The target is a DUF2116 family Zn-ribbon domain-containing protein from Sphingobacterium.

Target sequence: MKIAERVCIECNSTLKGRSDKRFCDDGCRNNYNNRLNSNQTSYVRTVNAVLRKNRKILMESLTEGHKVKVDKTILIEAGFQFDFFTHQYKTTAGKVYIFVYEYGYLPLKDDQFLLVKKFE

Starting minibinder sequence: GRIIIIVTNYDDYIIIKIFNDNGYFLEFTADFKYSLESSLDKLDYKLDGVFSEKEKKLIKEYFEFYFELEIDAKEEEEEEEKEEEKKKKQ

In silico complex, binder last:
């Protein structure tokens, strides 16, 4: 019965030596771990950057006020990404406010939004 | 002292629960049929003698914020219902 060949997870070279060996050397192991960690943190950083931009757009649209009505186009032109938010608040009337940290909005008729700021 | 304020909603009510570091609990229920000003007066009376002036200010700000969220949402829903009724009559 022949032993099946085992390969390095990173470079696919045939492994020699111990049966529990998974990488050619420390270099391949380090490259694999670095690449895996970089991909995971990069996505997290990307989402966080989108959230921070969305928050800033809402903040600047409110200026110094705590509540303002704006057209949807103002948010779109600033680059607001509607798929990215932190949480929602469902009202008893069935309407839902969408929040990006302390700033939120309620969709209104005629492509308008009511922007709100939680006090601080 | 740290306080924790929990706001929930139910039917036509907002319910505010307040805790401090000792776990002390106070609950206040506000009905939307009363004005914001009337509800704030009732809340202020309940808080008097229990919380500091700084804590009372914070609690009232939380209450006002959520009360206004609910009222503004109810107004938008009513406007949508009027538009739906108008379309059905056409």
């Amino acid at each position: 019965m022949k032993i099946a060949e085992r390969v390095c997870i990173e470079c696919n070279s045939t492994l020699k030596g111990r049966s529990d060996k998974r990488f050619c050397d420390d270099g391949c192991r380090n490259n694999y771990n670095n690449r895996l960690n970089s991909n995971q943190t990069s996505y997290v950083r990307t989402v966080n950057a989108v959230l921070r931009k969305n928050r800033k757009i809402l903040m600047e649209s409110l200026t110094e006020g705590h509540k303002v009505k704006v057209d949807k186009t103002i948010l779109i032109e600033a680059g607001f990404q509607f798929d990215f938010f932190t949480h929602q608040y469902k009202t008893t009337a069935g309407k839902v406010y969408i929040f990006v940290y302390e700033y939120g909005y309620l969709p209104l008729k005629d492509d308008q939004f009511l922007l709100v700021k939680k006090f601080e | 002292g740290r306080i924790i304020i929990i706001v929930t909603n139910y039917d036509d009510y907002i319910i505010i629960k307040i805790f401090n570091d000792n776990g002390y609990f106070l609950e206040f229920t506000a009905d939307f049929k009363y004005s914001l000003e009337s509800s704030l007066d009732k809340l202020d009376y309940k808080l008097d003698g229990v919380f500091s002036e700084k804590e009372k200010k914070l609690i009232k700000e939380y209450f006002e914020f959520y009360f206004e969220l609910e009222i503004d949402a109810k107004e938008e829903e009513e406007e949508e219902e009027k538009e739906e009724e108008k379309k059905k009559k056409q």

All structures and binding outcomes here are computed predictions, not measurements.

## Trial 1

Predicted affinity for the target after the binder edits Y10→L + E68→Y + E83→V: reduced. In the binder's second helix, valine at 83 cannot keep the salt bridge to target K109. Binder Y10 and E68 only graze the target, and their replacements find no stable partner, so the lost charge pair may go uncompensated. The starting sequence remains the working design, the best so far.

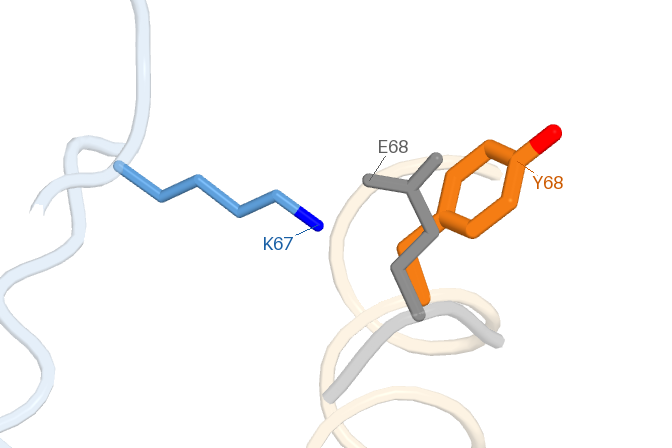
E68→Y beside target K67, with the old side chain gray, the new one orange and the target blue. Dashes in these pictures mark polar contacts in a single prediction; only those that persist from model to model count as bonds in the text.

## Trial 2

Judged against the working design, E76→K + E77→R + E79→A is predicted to bind much more weakly. These second-helix edits remove salt bridges to target K95 and K109 and a hydrogen bond to the latter's backbone. Binder R77 reaches the backbone of target A93, but a more positive helix probably suits this lysine-rich surface poorly.

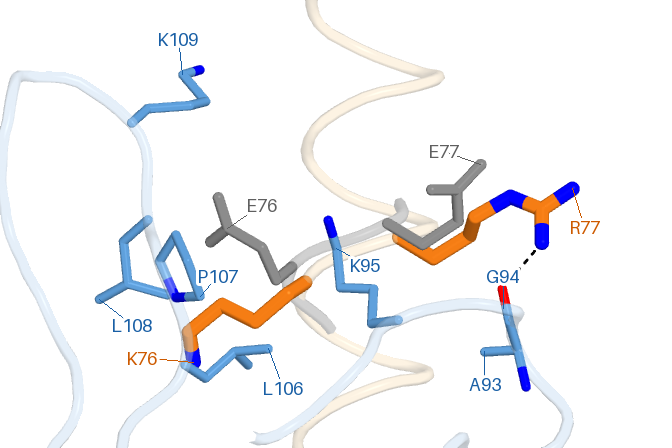
E76→K + E77→R near target A93, K95, L108 and K109.

## Trial 3

The variant is N9→L + A73→Y + E77→I + E80→L. Predicted verdict: a severely impaired binder. No reliable bound arrangement emerges, so we reason from the old contacts. Leucine cannot reproduce the hydrogen bonds from N9, in the binder's first strand, to target Y89 and the K90 backbone. The binder also gives up the acids that pair with target K95.

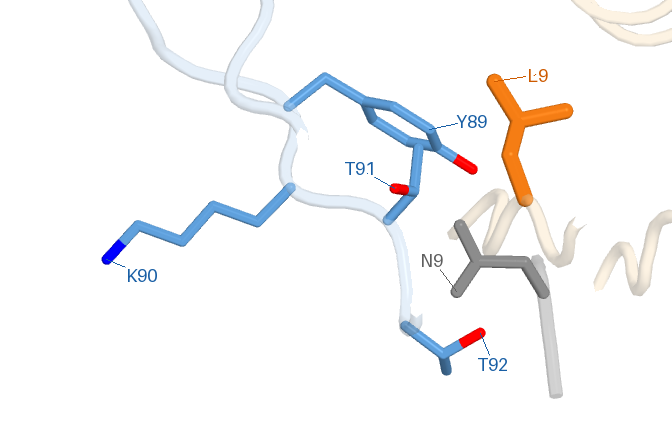
N9→L beside target Y89, K90, T91 and T92.

## Trial 4

With F65→T + E77→I + E83→D, modelled association with the target deteriorates sharply. F65, in the binder's second helix, lies against target F99 and the stretch from V116 to F119; the small, polar threonine reaches only K118. Binder D83 keeps its salt bridge, while I77 loses one. Lost aromatic packing is the likeliest cause, though it is not isolated.

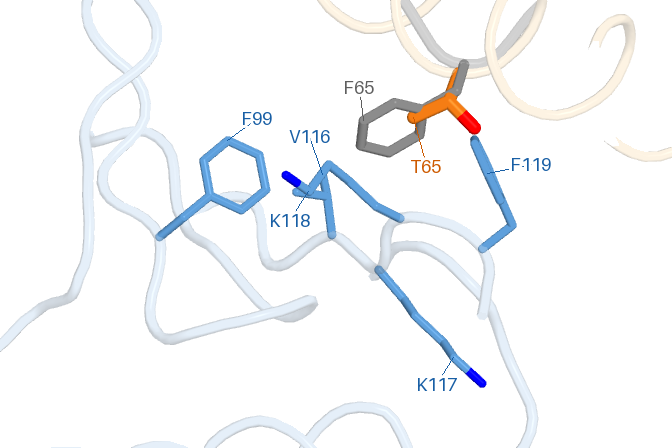
F65→T with target F99 and V116 through F119.

## Trial 5

Y62→I + E70→P + A73→G + E80→G seems to diminish predicted affinity greatly, and the binder cannot be placed with confidence. Binder E70 normally hydrogen-bonds to target Y89 and T92. Proline removes that carboxylate and, together with the flexible glycines, may destabilize the helix that carries most of the interface.

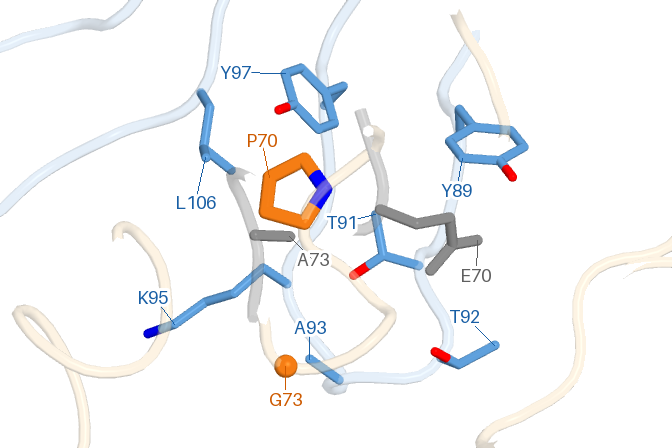
E70→P + A73→G laid onto the working design's pose, near target Y89, T91, T92 and K95.

## Trial 6

Computed affinity after Y10→L + E68→Y + K74→Y + E76→L: reduced. Binder L76 rests against target K95, L106 and L108 but lacks glutamate's hydrogen bond to the K109 backbone. The other new side chains make little contact, and binder D11 loses its backbone hydrogen bond to target T92. The extra nonpolar contact apparently fails to repay these losses.

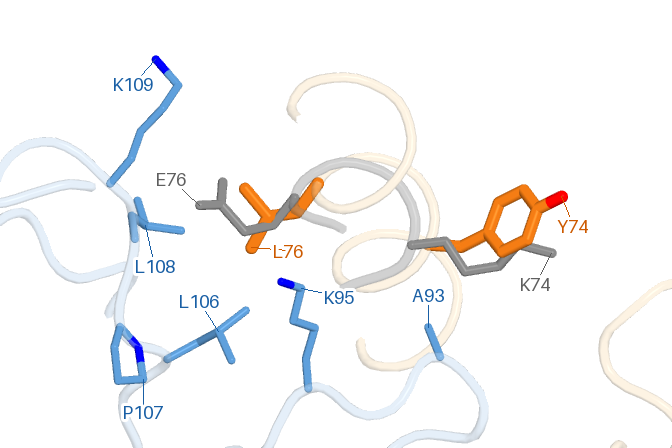
E76→L + K74→Y near target A93, K95, L106, L108 and K109.

## Trial 7

Judged against the working design, K42→E + E61→M + E77→A confers improved predicted binding. Binder M61 keeps the contact with target F119, where methionine plausibly suits an aromatic ring better than glutamate does. Binder A77 still touches target K95 without the salt bridge, and binder Y62 gains contact with target K118. E42, in the binder's first helix, has no lasting target partner. No edit can be credited alone, and all three enter the working design.

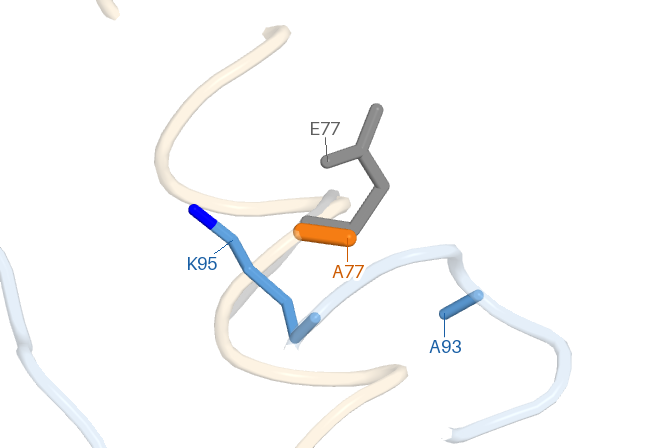
E77→A beside target A93 and K95.

## Trial 8

The variant is F65→V + E70→K + E80→A + E83→A. Predicted verdict: a much poorer binder, with no dependable placement. Valine is probably too small to span target F99 and F119 as binder F65 does. Lysine at 70 puts a hydrogen-bond donor where target Y89 and T92 have been meeting an acceptor.

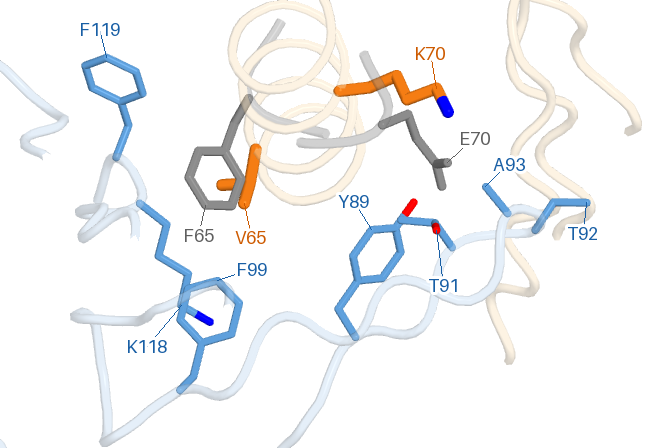
F65→V + E70→K with target Y89, T92, F99 and F119.

## Trial 9

With Y62→T + E64→R + K74→R + E83→K, modelled association improves. Going into this trial, binder E83 sits near target D110, a like charge; lysine turns that likely repulsion into a salt bridge. Binder R74 adds a hydrogen bond to target T92. Either gain could explain the result. The smaller binder T62 still meets target F119, while R64 makes no steady contact. All four edits join the working design.

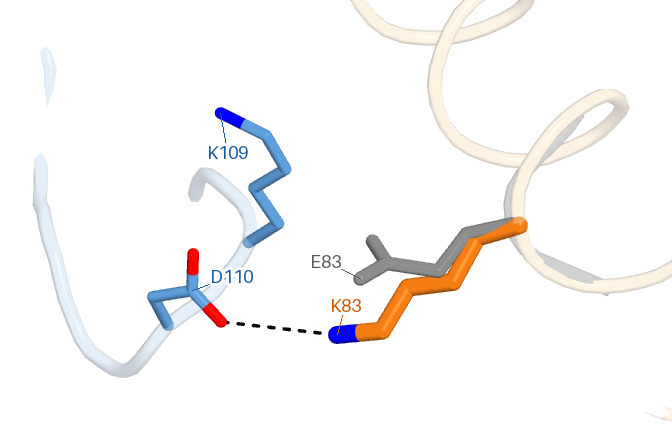
E83→K beside target K109 and D110.

## Trial 10

N9→P + L47→I + E68→M seems to diminish predicted affinity. Proline still touches target T92 but loses asparagine's hydrogen bonds to target Y89 and the K90 backbone. Binder loop residues D11 and F32 also let go of T92. Since binder positions 47 and 68 hardly engage the target, proline is the main suspect.

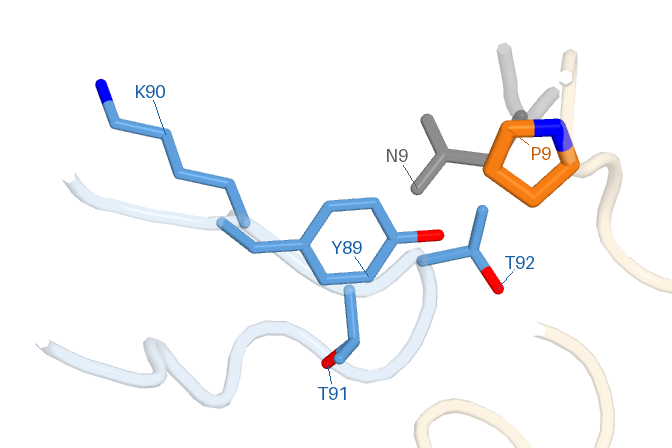
N9→P beside target Y89, K90 and T92.

## Trial 11

Expected affinity after Y66→E + L69→F + E70→L + A73→Y: greatly reduced. No trustworthy complex is found. In the working design, L69 nestles among target Y89, Y97, F99 and V116, and binder A73 fits against target T91 and K95. Rings may crowd both sites, while the other edits remove side chains that hydrogen-bond to the target.

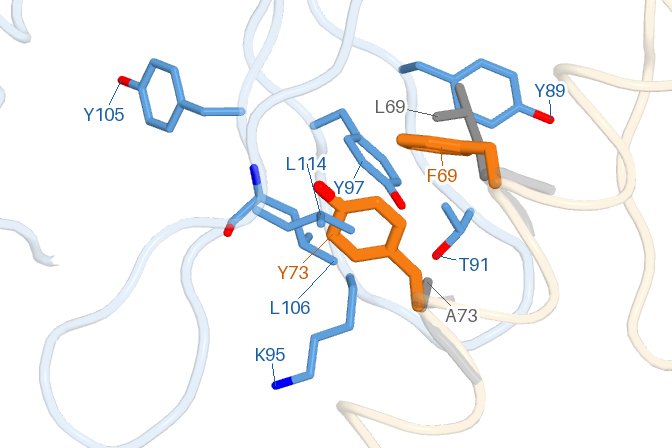
L69→F + A73→Y laid onto the working design's pose, near target Y89, T91, K95 and Y97.

## Trial 12

Judged against the working design, L69→N + A77→P + K83→Y confers far weaker predicted binding. The binder's position is uncertain, but each edit has a plausible cost. Asparagine brings a polar amide to the target's aromatic patch, proline interrupts the helix, and tyrosine cannot form the salt bridge with target D110.

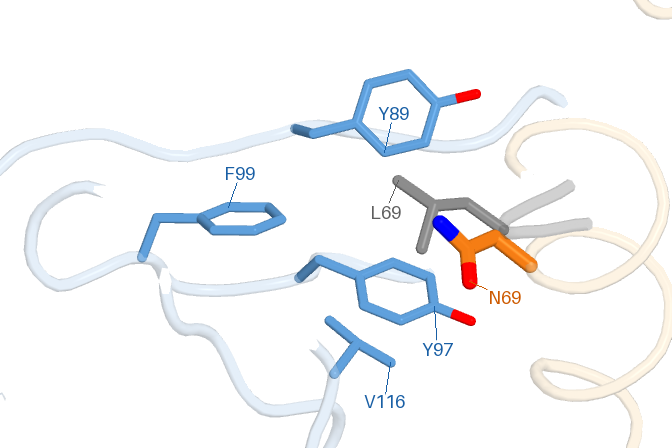
L69→N with target Y89, Y97, F99 and V116.

## Trial 13

The variant is N9→L + Y66→L + E68→D + A73→E. Predicted verdict: a strongly impaired binder, without a convincing docked structure. The leucines cannot supply the side-chain hydrogen bonds of binder N9 and Y66. Glutamate at 73 might attract target K95, yet could be too large for the space alanine occupies beside target T91.

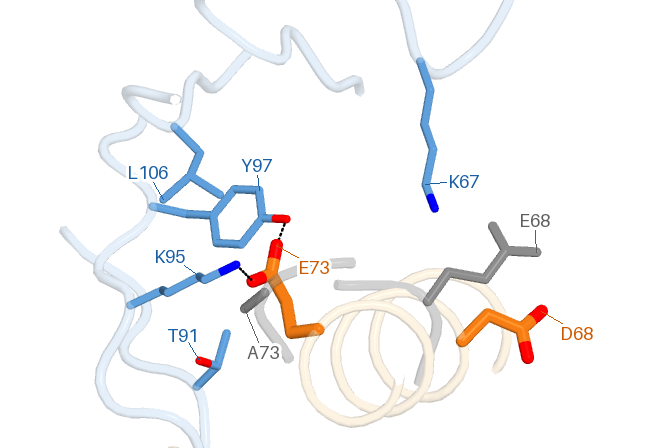
A73→E + E68→D near target K67, T91 and K95.

## Trial 14

With F65→Y + D72→E + A77→S, computed association falls steeply. Binder Y65 keeps target F99 and K118 but loses V116, K117 and F119, perhaps because the added hydroxyl shifts the ring. Binder E72 preserves the salt bridge to target K67 but no longer meets target L114. Even conservative edits can be costly together.

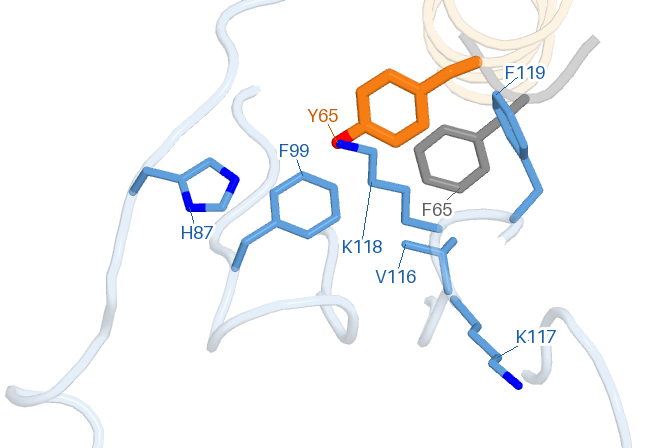
F65→Y with target H87, F99 and V116 through F119.

## Trial 15

D11→E + D44→K + M61→N seems to leave predicted affinity about intact. Binder position 11 bonds to target T92 through its backbone, which glutamate preserves, and position 44 has no stable target contact. Binder N61 still meets target F119, where a new contact from binder R64 may offset one lost from L58. The edits are not carried forward.

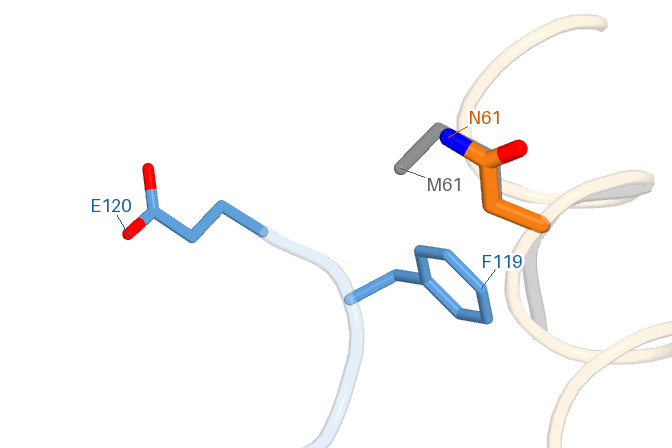
M61→N beside target F119 and E120.

## Trial 16

Predicted affinity after F65→M + E70→D + E79→V: sharply reduced. Methionine retains only target K118 from the patch that phenylalanine covers. Aspartate, a carbon shorter than glutamate, still bonds to target Y89 but misses T91 and T92, suggesting that reach matters as well as charge. Valine forfeits the salt bridge to target K109.

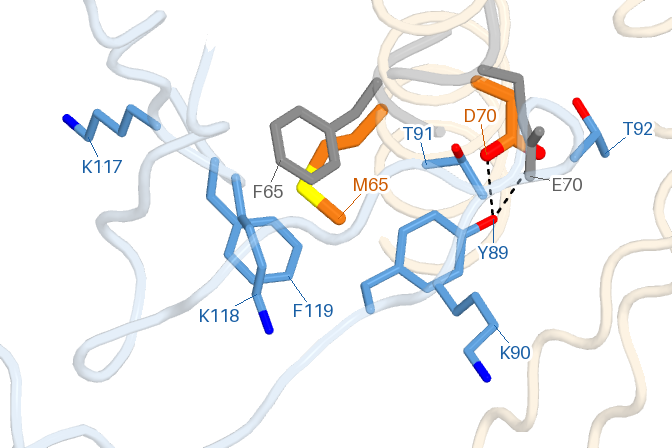
E70→D + F65→M near target Y89, T91, T92 and K118.

## Trial 17

Judged against the working design, I14→V + Y66→F + E76→D + E79→L is expected to bind far less well. Binder F66 keeps its packing but, lacking a hydroxyl, loses the hydrogen bond to target K118. Binder D76 and L79 both lose their links to target K109, while position 14, in the second strand, still only brushes target Y89. The polar losses probably add up.

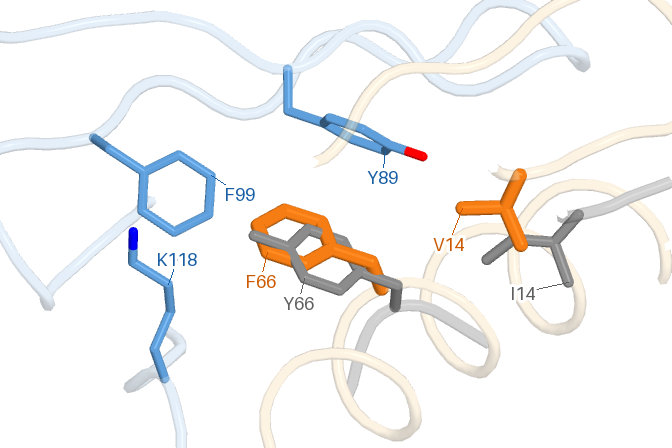
Y66→F + I14→V with target Y89, F99 and K118.

## Trial 18

The variant is N9→L + F65→W + E70→A + E80→D. Predicted verdict: a far weaker binder. Tryptophan covers the same target residues as phenylalanine, and binder D80 still pairs with target K95. However, binder L9 and A70 lose the hydrogen bonds to target Y89, K90 and T92. Aromatic packing at 65 apparently cannot make up for that network.

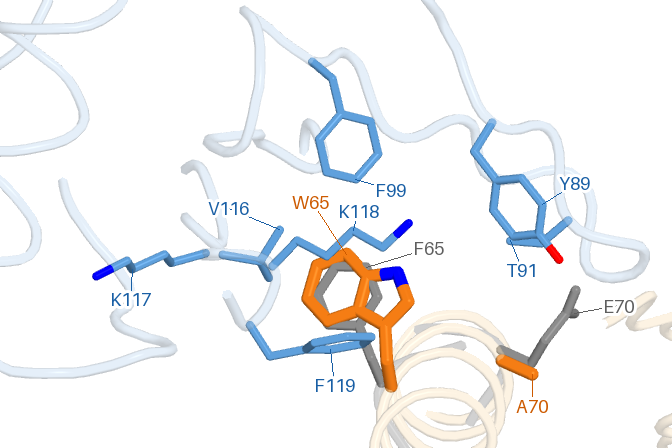
F65→W + E70→A with target Y89, T91, F99 and F119.

## Trial 19

With N9→F + F65→Y + E70→N, modelled association deteriorates greatly. Binder N70 retains glutamate's hydrogen bonds, though not its charge, whereas F9 offers only packing against target Y89 and T92. Binder Y65 again loses target V116, K117 and F119, as in trial 14, which strengthens the suspicion that its hydroxyl fits poorly.

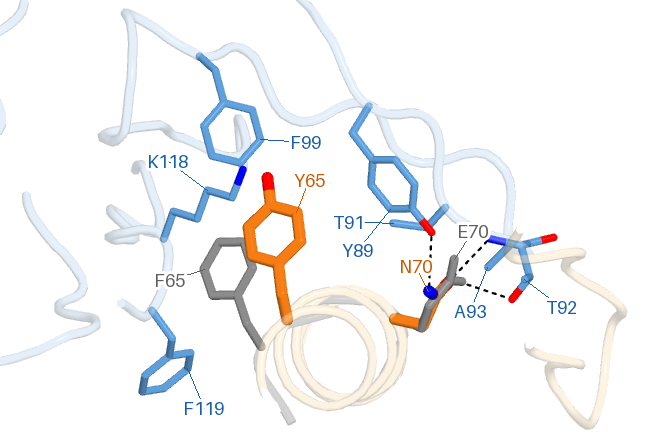
E70→N + F65→Y near target Y89, T92, F99 and K118.

## What the predictions favor

The best design overall comes from trial 9 and is predicted to bind better than the start, with a confidently modelled interface. It carries K42→E + E61→M + Y62→T + E64→R + K74→R + E77→A + E83→K.

Final sequence: GRIIIIVTNYDDYIIIKIFNDNGYFLEFTADFKYSLESSLDELDYKLDGVFSEKEKKLIKMTFRFYFELEIDAREEAEEEEKKEEKKKKQ

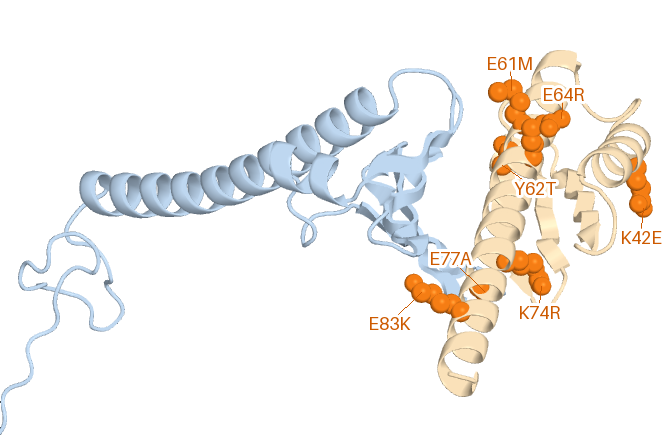
The final complex, with the target pale blue, the binder pale orange and side chains that differ from the start as orange spheres.

Because every trial combines edits, preferences at single positions are inferences. The predictions favor an unbroken helix with a nonpolar center: binder F65 against target F99 and V116 through F119, binder L69 among target Y89, Y97 and F99, and a small alanine at 73. Beside it, they favor hydrogen bonds from binder N9 and E70 to the target's Y89 to T92 segment, and from binder Y66 to target K118.

Around this center, they favor charges matched locally: binder D72, E79 and E80 opposite target K67, K109 and K95, and binder K83 opposite target D110. Binder E76 and R74 add hydrogen bonds to the target's K109 backbone and T92, respectively. Binder positions 61, 62 and 77 tolerate some change.

The predictions argue against smaller or hydroxyl-bearing side chains at 65, bulk at 73, lost hydrogen bonds at 9 or 70, proline in the helix, and positive charge facing the target's lysines.